# Reading a Nanobody Interface on a Sulfur Carrier Protein

The target is the molybdopterin synthase sulfur carrier subunit from a Flavobacteriaceae bacterium; the stretch used may be one domain of it. Proteins of this family carry sulfur on a C-terminal Gly-Gly tail for molybdenum cofactor synthesis.

Target sequence: MKIKIRYFGQLTEIIGKKKEEISTESKNIIHLKEDLIKLHPVLKKYTIQIAQNNEIMGEKDILNSSQIDIFPPFSGG

The binder is a nanobody of 120 residues, numbered here sequentially along the chain.

Starting design: EVQLVESGGGLVQAGGSLRLSCAASGFTLINKYTTWYRQAPGKEREWVAAIFTPKMTSYADSVKGRFTISRDNSKNTVYLQMNSLKPEDTAVYYCNVEVYDDDDDDEDYWGQGTQVTVSS

Modelled complex:
Amino acid sequence: MKIKIRYFGQLTEIIGKKKEEISTESKNIIHLKEDLIKLHPVLKKYTIQIAQNNEIMGEKDILNSSQIDIFPPFSGG
Amino acid sequence: EVQLVESGGGLVQAGGSLRLSCAASGFTLINKYTTWYRQAPGKEREWVAAIFTPKMTSYADSVKGRFTISRDNSKNTVYLQMNSLKPEDTAVYYCNVEVYDDDDDDEDYWGQGTQVTVSS
């Protein structure tokens, strides 16, 4: 399936683009993360968080949206 | 008409506190990635803090535990509460909002900045 990826914050500069469309067979977030690291090996150097429908997803959560947001890690204040 | 306006800067002694405001008009800050940056003279712009939802906030290591980012949806304003200020926090502080449009009209909005000066 095709999904739209949006990069936020400093990730835009690290990746070199604000958004892209990828084709993936991944069914969950950890496999999608693996796909993204294959596409952009520089991501191995950074901690990223993946969101779907404005919620941070865990690695075993199901990929069920055609749009995925990639953030630098969030922390407590 | 889209506008971001920062305010709340000023001169403060080390150890003091300031609260910066970034007020948006022409669009909502709800579910928008809003970031504070700062730039001291002769230095590159530095990322400081970000908010997407009230539970999704982040901070640079240099400000963790001293700064708090928050949003008041009723005032369409993002705040940066700055406590325990140090001279190295001296900079112009900028608010940035990243807006994605499904019609490929992605936009980054910047305010004009507010000066923070921390004296020793």

Nothing here was measured in a laboratory: the structures are computed, and each effect is called from how well a structure prediction model rates the interface.

In its modelled pose, the starting design sits on two kinds of surface. Binder residues Y33 (CDR1), F52, M56 and S58 (CDR2) lie against a greasy patch built around the target's F8, F71 and F74, while the backbone of T57 pairs with that of the target's S75. CDR3 covers a basic region: its E98 side chain bonds to the backbone of G9, Y100 rests on R6, F8 and K18, and D106 and D108 form salt bridges with K19 and K18.

Each mutant below is built from the incumbent, the best design so far, and replaces it only if predicted to be better.

## Mutant 1: F52V

Rate F52V, a CDR2 mutation in the starting design, as positive, negative or null for affinity.

Prediction: Negative, most likely, and by a wide margin; the incumbent stays. F52 lies against the target's N54, F71 and F74. With V52 the model finds no placement it trusts, so no new contacts can be read. A plausible reason is size: valine is much smaller than phenylalanine and has no ring to cover the two target phenylalanines.

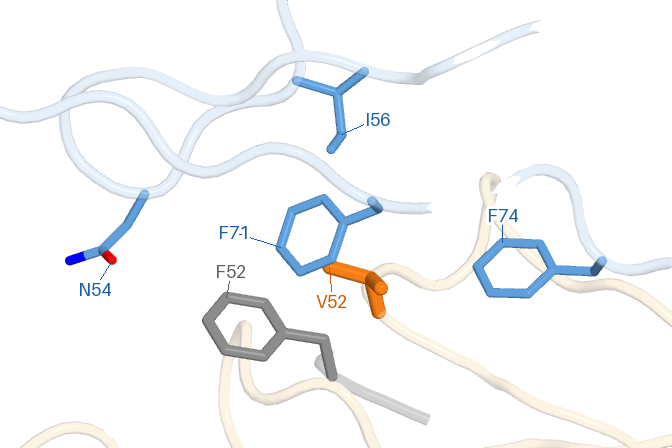
F52V in close-up, old side chain gray and new one orange, with the target's N54, I56, F71 and F74 in blue. Dashes in these pictures mark polar contacts in a single prediction; the text counts only contacts that most of the models share.

## Mutant 2: Y33L/Y59R

Would you expect Y33L/Y59R to loosen this binder's hold on the target?

Prediction: Yes, it loosens greatly, and the incumbent is kept. Y33 packs against the target's F8, G9, F71 and F74, whereas Y59 in CDR2 only grazes S75. The mutant gives no reliable pose. Leucine is greasy but not aromatic, which may cost contact with the phenylalanines, though the arginine's share can't be separated.

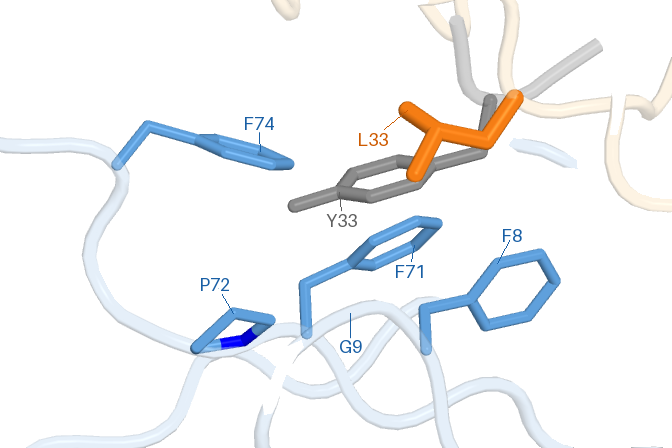
Y33L in close-up, with the target's F8, G9, F71, P72 and F74.

## Mutant 3: N31R/D106S

Would N31R/D106S disrupt binding to the target?

Prediction: Yes, binding is severely disrupted, so the incumbent remains. N31 in CDR1 has only a marginal touch on the target's N54, but D106 in CDR3 packs against K19 and forms a salt bridge with it. The model cannot place the mutant confidently. Serine has no charge to offer K19, a likely part of the loss, but the two mutations were made together.

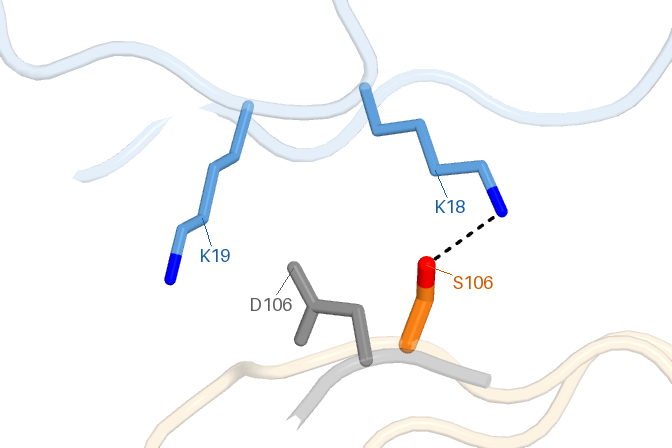
D106S in close-up, with the target's K18 and K19.

## Mutant 4: M56I/S58D

Is the interaction with the target likely to be reinforced by M56I/S58D, both in CDR2?

Prediction: No, it is likely undermined, plainly though not drastically; the incumbent stays. M56 touches the target's I56, F71 and F74, but its isoleucine replacement keeps only I56. D58 still packs on F74 and gains side-chain hydrogen bonds to the backbone of F74 and S75. Meanwhile Y33 and F52 lose F74, and T57 loses its backbone pairing with S75. The new polar bonds apparently don't repay those losses, and the pair leaves open which mutation causes them.

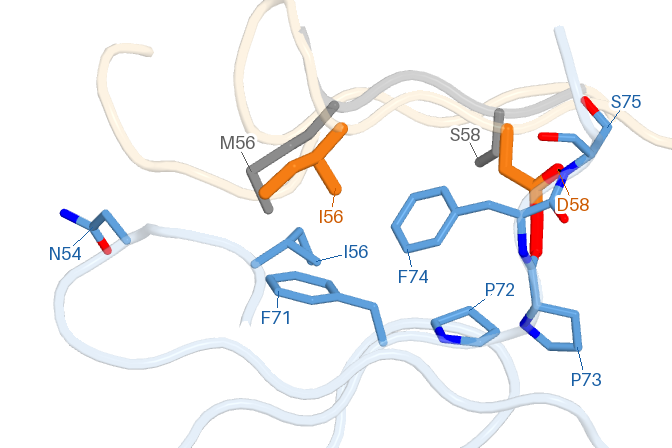
M56I and S58D in close-up, with the target's N54, I56, F71, P72, P73, F74 and S75.

## Mutant 5: D102L

Rate D102L, a CDR3 mutation, as positive, negative or null for affinity.

Prediction: Negative, most likely, by a clear step; the incumbent is unchanged. The contacts hardly account for this, since both D102 and L102 make only slight contact with the target's K4. One possible reason is charge: aspartate can attract a nearby lysine even without a close contact, and leucine cannot.

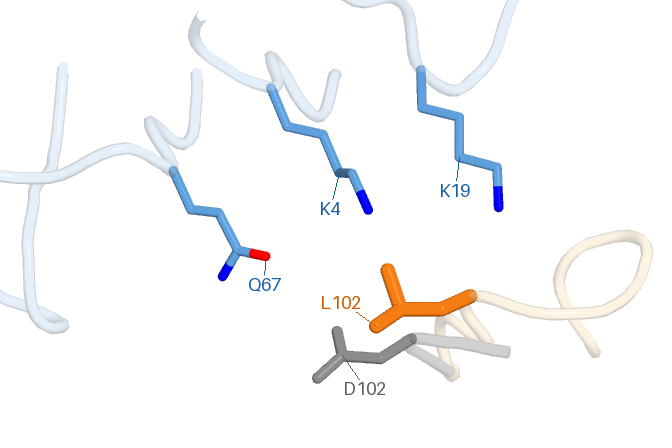
D102L in close-up, with the target's K4, K19 and Q67.

## Mutant 6: E98I/D106E

Would you expect E98I/D106E, both in CDR3, to loosen this binder's hold on the target?

Prediction: Yes, it loosens dramatically, and the incumbent holds its place. The E98 side chain hydrogen-bonds to the backbone of the target's G9, and D106 pairs with K19. No dependable pose emerges for the mutant. D106E keeps the negative charge, while isoleucine cannot make E98's hydrogen bond, so E98I is the easier suspect; the pair alone doesn't prove it.

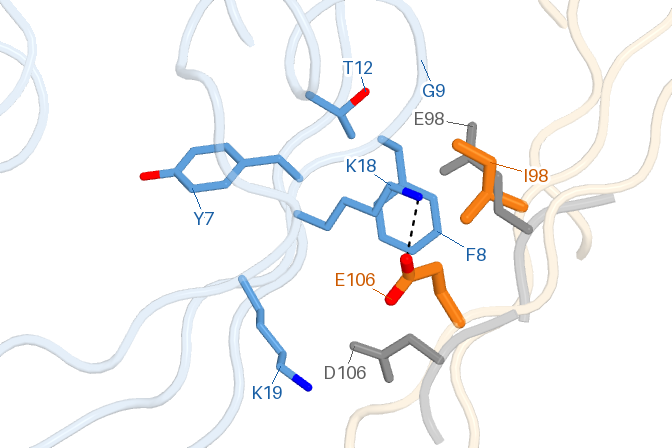
E98I and D106E in close-up, with the target's Y7, F8, G9, T12, K18 and K19.

## Mutant 7: T53A/M56Y

Would T53A/M56Y, both in CDR2, disrupt binding to the target?

Prediction: No, binding looks undisturbed. The mutant is about level with the incumbent, which therefore stays. T53 offers only a faint touch on the target's N54, and A53 loses it. Y56 still packs on I56 and F74 but gives up F71, while Y33 gains P72 and F52 gains I56. Tyrosine is large and aromatic, so it can plausibly stand in for methionine on this greasy surface.

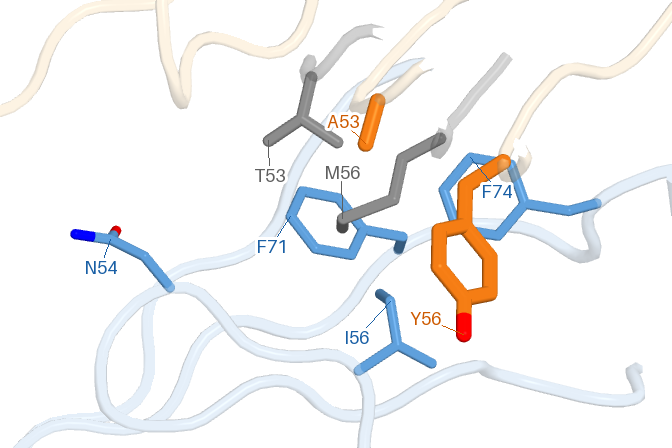
T53A and M56Y in close-up, with the target's N54, I56, F71 and F74.

## Mutant 8: Y33G/S58M

Is the interaction with the target likely to be reinforced by Y33G/S58M?

Prediction: No, it is likely undermined, and heavily; the incumbent stays. Y33 spans the target's F8, G9, F71 and F74, and S58 packs on F74. The mutant has no pose firm enough to interpret. Glycine has no side chain to fill Y33's place, which probably hurts, but this pair cannot show how much S58M adds.

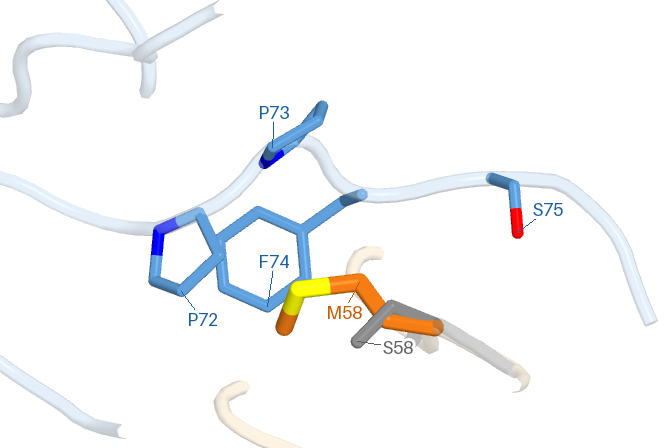
S58M laid onto the earlier design's pose, with the target's P72, P73, F74 and S75.

## Mutant 9: S58M

Rate S58M, now on its own, as positive, negative or null for affinity.

Prediction: Negative, most likely, though less severely than when Y33G came with it; the incumbent stays. M58 still packs on the target's F74, as S58 does. The losses lie elsewhere: F52 no longer packs on N54, and the Y100 side chain drops its hydrogen bond to the backbone of K18. The bulkier methionine may shift its surroundings slightly. The milder result also suggests that Y33G did much of the damage in the previous pair.

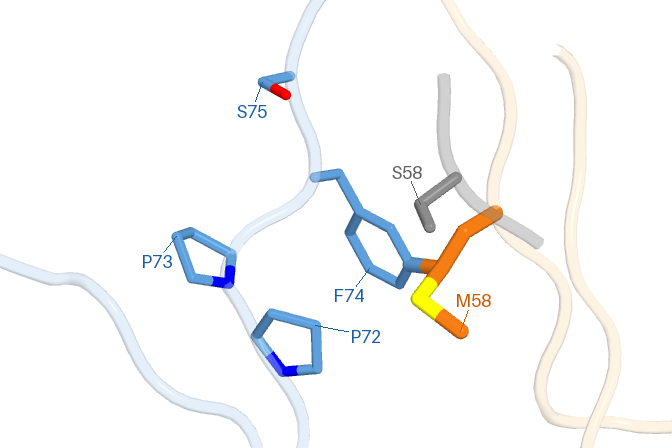
S58M in close-up, with the target's P72, P73, F74 and S75.

## Mutant 10: S58G/E98L

Would you expect S58G/E98L to loosen this binder's hold on the target?

Prediction: Yes, it loosens to a clear degree, and the incumbent is retained. G58 merely skims the target's P73, F74 and S75, where S58 packed on F74. L98 packs on K18 but loses the side-chain hydrogen bond to the backbone of G9. Leucine cannot replace that polar contact, a likely cost, although S58G may contribute too.

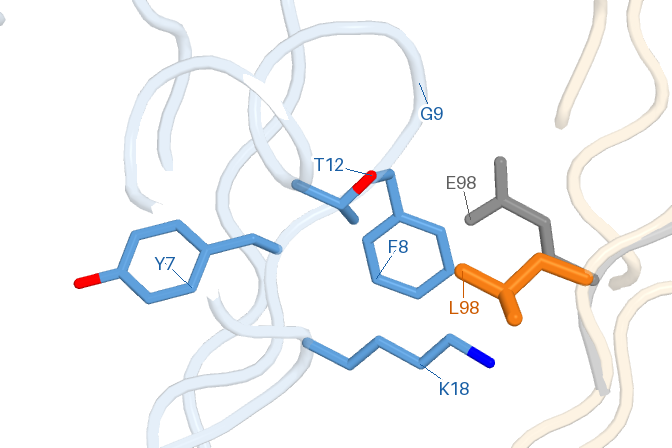
E98L in close-up, with the target's Y7, F8, G9, T12 and K18.

## Mutant 11: T57Q

Would T57Q, in CDR2, disrupt binding to the target?

Prediction: Yes, binding is noticeably disrupted, so the incumbent stays. T57 pairs backbone to backbone with the target's S75; Q57 has no steady contact with the target. Y33 gains P72, evidently not enough to compensate. Since the lost bond never involved the side chain, the longer glutamine perhaps interferes by displacing the backbone.

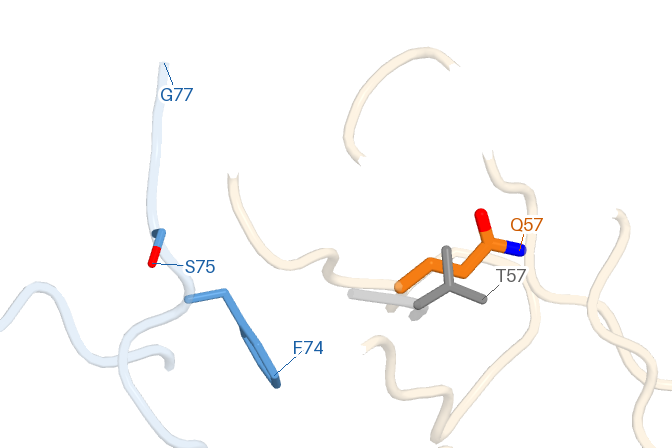
T57Q in close-up, with the target's F74, S75 and G77.

## Mutant 12: Y100H

Is the interaction with the target likely to be reinforced by Y100H, in CDR3?

Prediction: Yes, it is likely reinforced, by a plain step, and Y100H becomes part of the new incumbent. H100 still packs on the target's R6, F8 and K18 and bonds to the backbone of Y7, though it loses the bond to the backbone of K18. In exchange, the binder's own backbone bonds to K18 at V99 and to K19 at D102, while D106 gives up its packing and salt bridge with K19. Histidine is smaller yet still aromatic, which may let the loop settle differently without losing the ring's contacts.

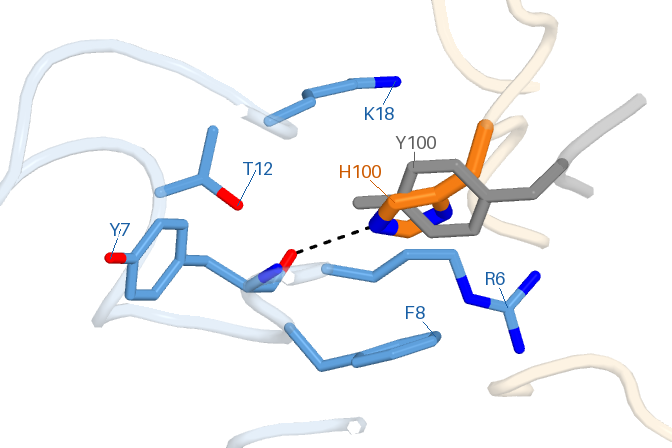
Y100H in close-up, with the target's R6, Y7, F8, T12 and K18.

## Mutant 13: S58N/D108E

Rate S58N/D108E, added to the Y100H incumbent, as positive, negative or null for affinity.

Prediction: Negative, most likely, with a steep fall; the incumbent stays. S58 packs on the target's F74, and D108 forms a salt bridge with K18. The model offers no convincing arrangement for the mutant, so the contacts don't explain the fall. Both replacements are larger than the originals, and glutamate even keeps the charge, so size may matter at one site or both.

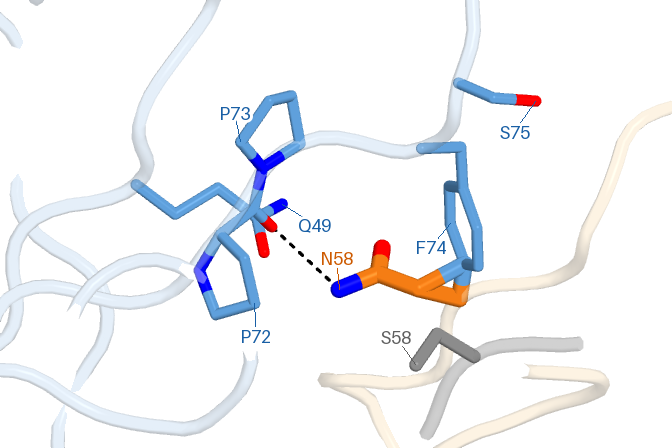
S58N in close-up, with the target's Q49, P72, P73, F74 and S75.

## Mutant 14: E98I/D103G

Would you expect E98I/D103G, both in CDR3, to loosen this binder's hold on the target?

Prediction: Yes, it loosens sharply, and the incumbent stands. In this incumbent E98 packs on the target's F8 as well as bonding to the backbone of G9, while D103 only brushes K19. The mutant's pose is too uncertain to read. Isoleucine could still be greasy next to F8 but cannot form the hydrogen bond, a probable cost; the effect of D103G remains unseparated.

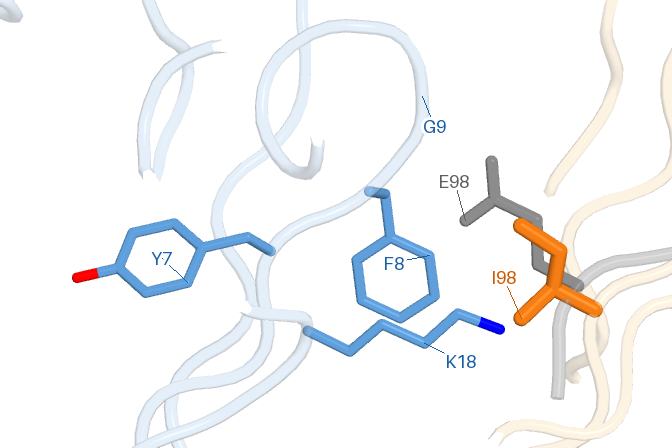
E98I laid onto the earlier design's pose, with the target's Y7, F8, G9 and K18.

## Mutant 15: Y33D/E107H

Would Y33D/E107H disrupt binding to the target?

Prediction: Yes, binding is profoundly disrupted; the incumbent is kept. Y33 packs among the target's F8, G9, F71 and F74, while E107 in CDR3 has only a light touch on K18. Again no trustworthy pose results. A charged aspartate is a poor match for a cluster of phenylalanines, the likelier trouble, but E107H cannot be cleared.

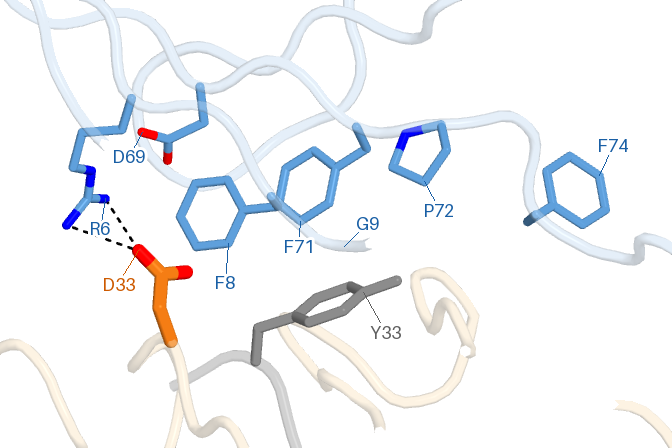
Y33D in close-up, with the target's R6, F8, G9, D69, F71, P72 and F74.

## Mutant 16: D102R

Is the interaction with the target likely to be reinforced by D102R?

Prediction: No, it is likely undermined, and very strongly; the incumbent stays. Here D102 forms a salt bridge with the target's K4, and its backbone bonds to K19. The model loses any confident pose with R102. This is a single mutation, so the result is its own: arginine brings positive charge to a lysine-rich area, where repulsion probably replaces attraction.

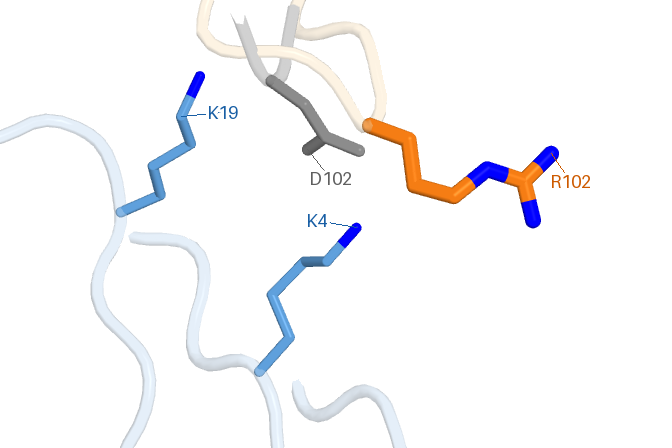
D102R laid onto the earlier design's pose, with the target's K4 and K19.

## Mutant 17: H100Y/E107P

Rate H100Y/E107P, which restores the original tyrosine at position 100, as positive, negative or null for affinity.

Prediction: Negative, most likely, by a plain margin, so H100 stays in the incumbent. Y100 regains its bond to the backbone of the target's K18, and D106 regains K19. But V99 loses its backbone bond to K18, and D102 loses both its salt bridge with K4 and its backbone bond to K19. P107 touches K18 as lightly as E107 did. This largely reverses the exchange seen with Y100H, suggesting that H100Y matters here, with proline's share unknown.

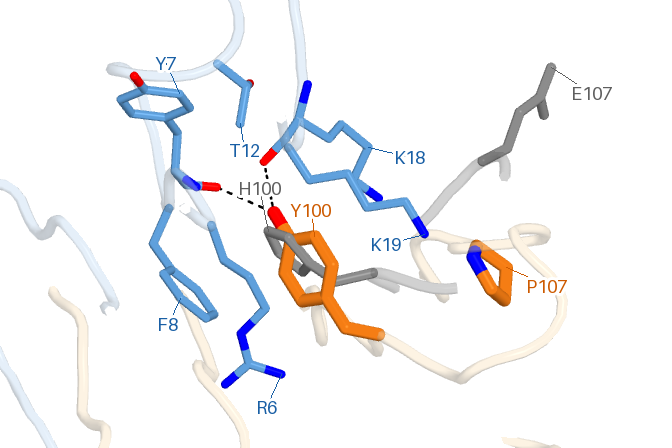
H100Y and E107P in close-up, with the target's R6, Y7, F8, T12, K18 and K19.

## Mutant 18: Y33F/D102I

Would you expect Y33F/D102I to loosen this binder's hold on the target?

Prediction: Yes, it loosens very markedly, leaving the incumbent in place. Y33F removes only a hydroxyl and keeps the ring that faces the target's F8, F71 and F74. D102I removes the charge that pairs with K4. With no settled pose, the contacts cannot divide the blame, though the lost charge is a reasonable suspect.

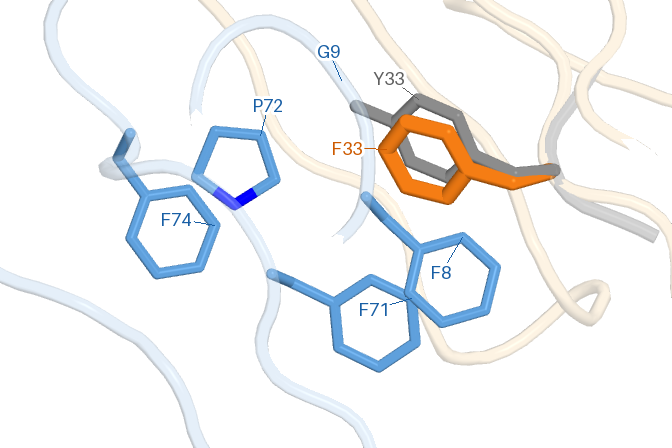
Y33F in close-up, with the target's F8, G9, F71, P72 and F74.

## Mutant 19: Y59T/V99Q

Would Y59T/V99Q disrupt binding to the target?

Prediction: No, it enhances binding by a plain step, and both mutations are carried forward. Y59 had only a glancing contact with the target's S75; at T59 the binder's backbone hydrogen-bonds to S75. Q99 keeps the backbone bond to K18 that V99 made. The smaller threonine may allow a closer approach at S75, but the gain belongs to the pair.

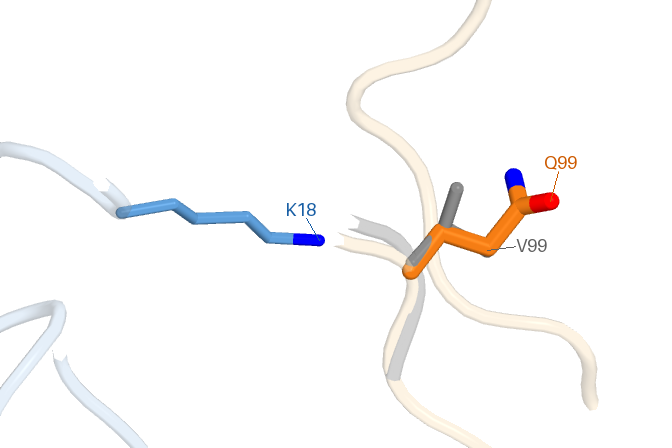
V99Q in close-up, with the target's K18.

## The best design

The overall best is the last incumbent, carrying Y59T, V99Q and Y100H. It is predicted to be far better than the starting design, with a confidently modelled interface.

Final design: EVQLVESGGGLVQAGGSLRLSCAASGFTLINKYTTWYRQAPGKEREWVAAIFTPKMTSTADSVKGRFTISRDNSKNTVYLQMNSLKPEDTAVYYCNVEQHDDDDDDEDYWGQGTQVTVSS

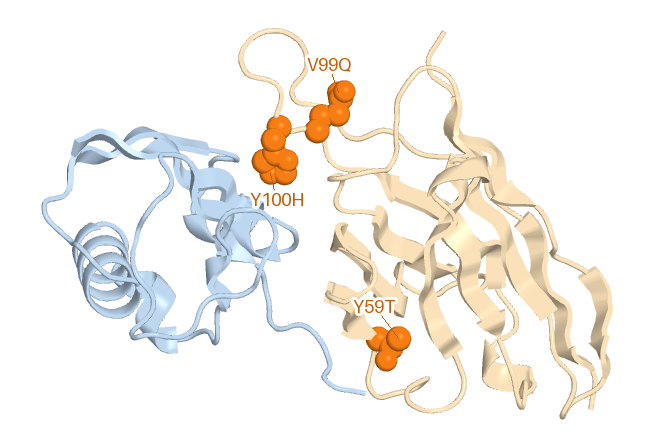
The whole final complex, target pale blue and binder pale orange, with the side chains that differ from the start as orange spheres.

## What this target wants from a binder

The predictions favor a greasy, aromatic CDR1 and CDR2 surface against the target's F8, F71 and F74. Position 52 wants phenylalanine rather than a small side chain. Position 33 appears to want tyrosine: all four replacements fell far, though each had a partner mutation. Position 56 seems to accept methionine or tyrosine, while isoleucine has been seen only in a weaker pair.

Beside that patch, the binder's backbone should reach S75. Threonine serves at 57, where glutamine does worse, and at 59 as part of an improved pair. Position 58 favors small serine: methionine alone weakens the design, and aspartate, glycine and asparagine all appear in weaker pairs.

CDR3 should bring negative charge to K4, K18 and K19. Aspartate at 102 is the best supported, since both leucine and arginine fail there alone, arginine much more badly. Keeping D106 and D108 looks prudent, but they were changed only in pairs. Glutamate at 98 probably matters for its bond to the backbone of G9; isoleucine and leucine appear only in losing pairs. Position 100 favors histidine over tyrosine, and position 99, which bonds through its backbone, accepts glutamine.

What to avoid, then, is shrinking F52, placing positive charge near the lysines, or judging a mutation by its own contacts alone: several changes here matter most through what their neighbors gain or lose.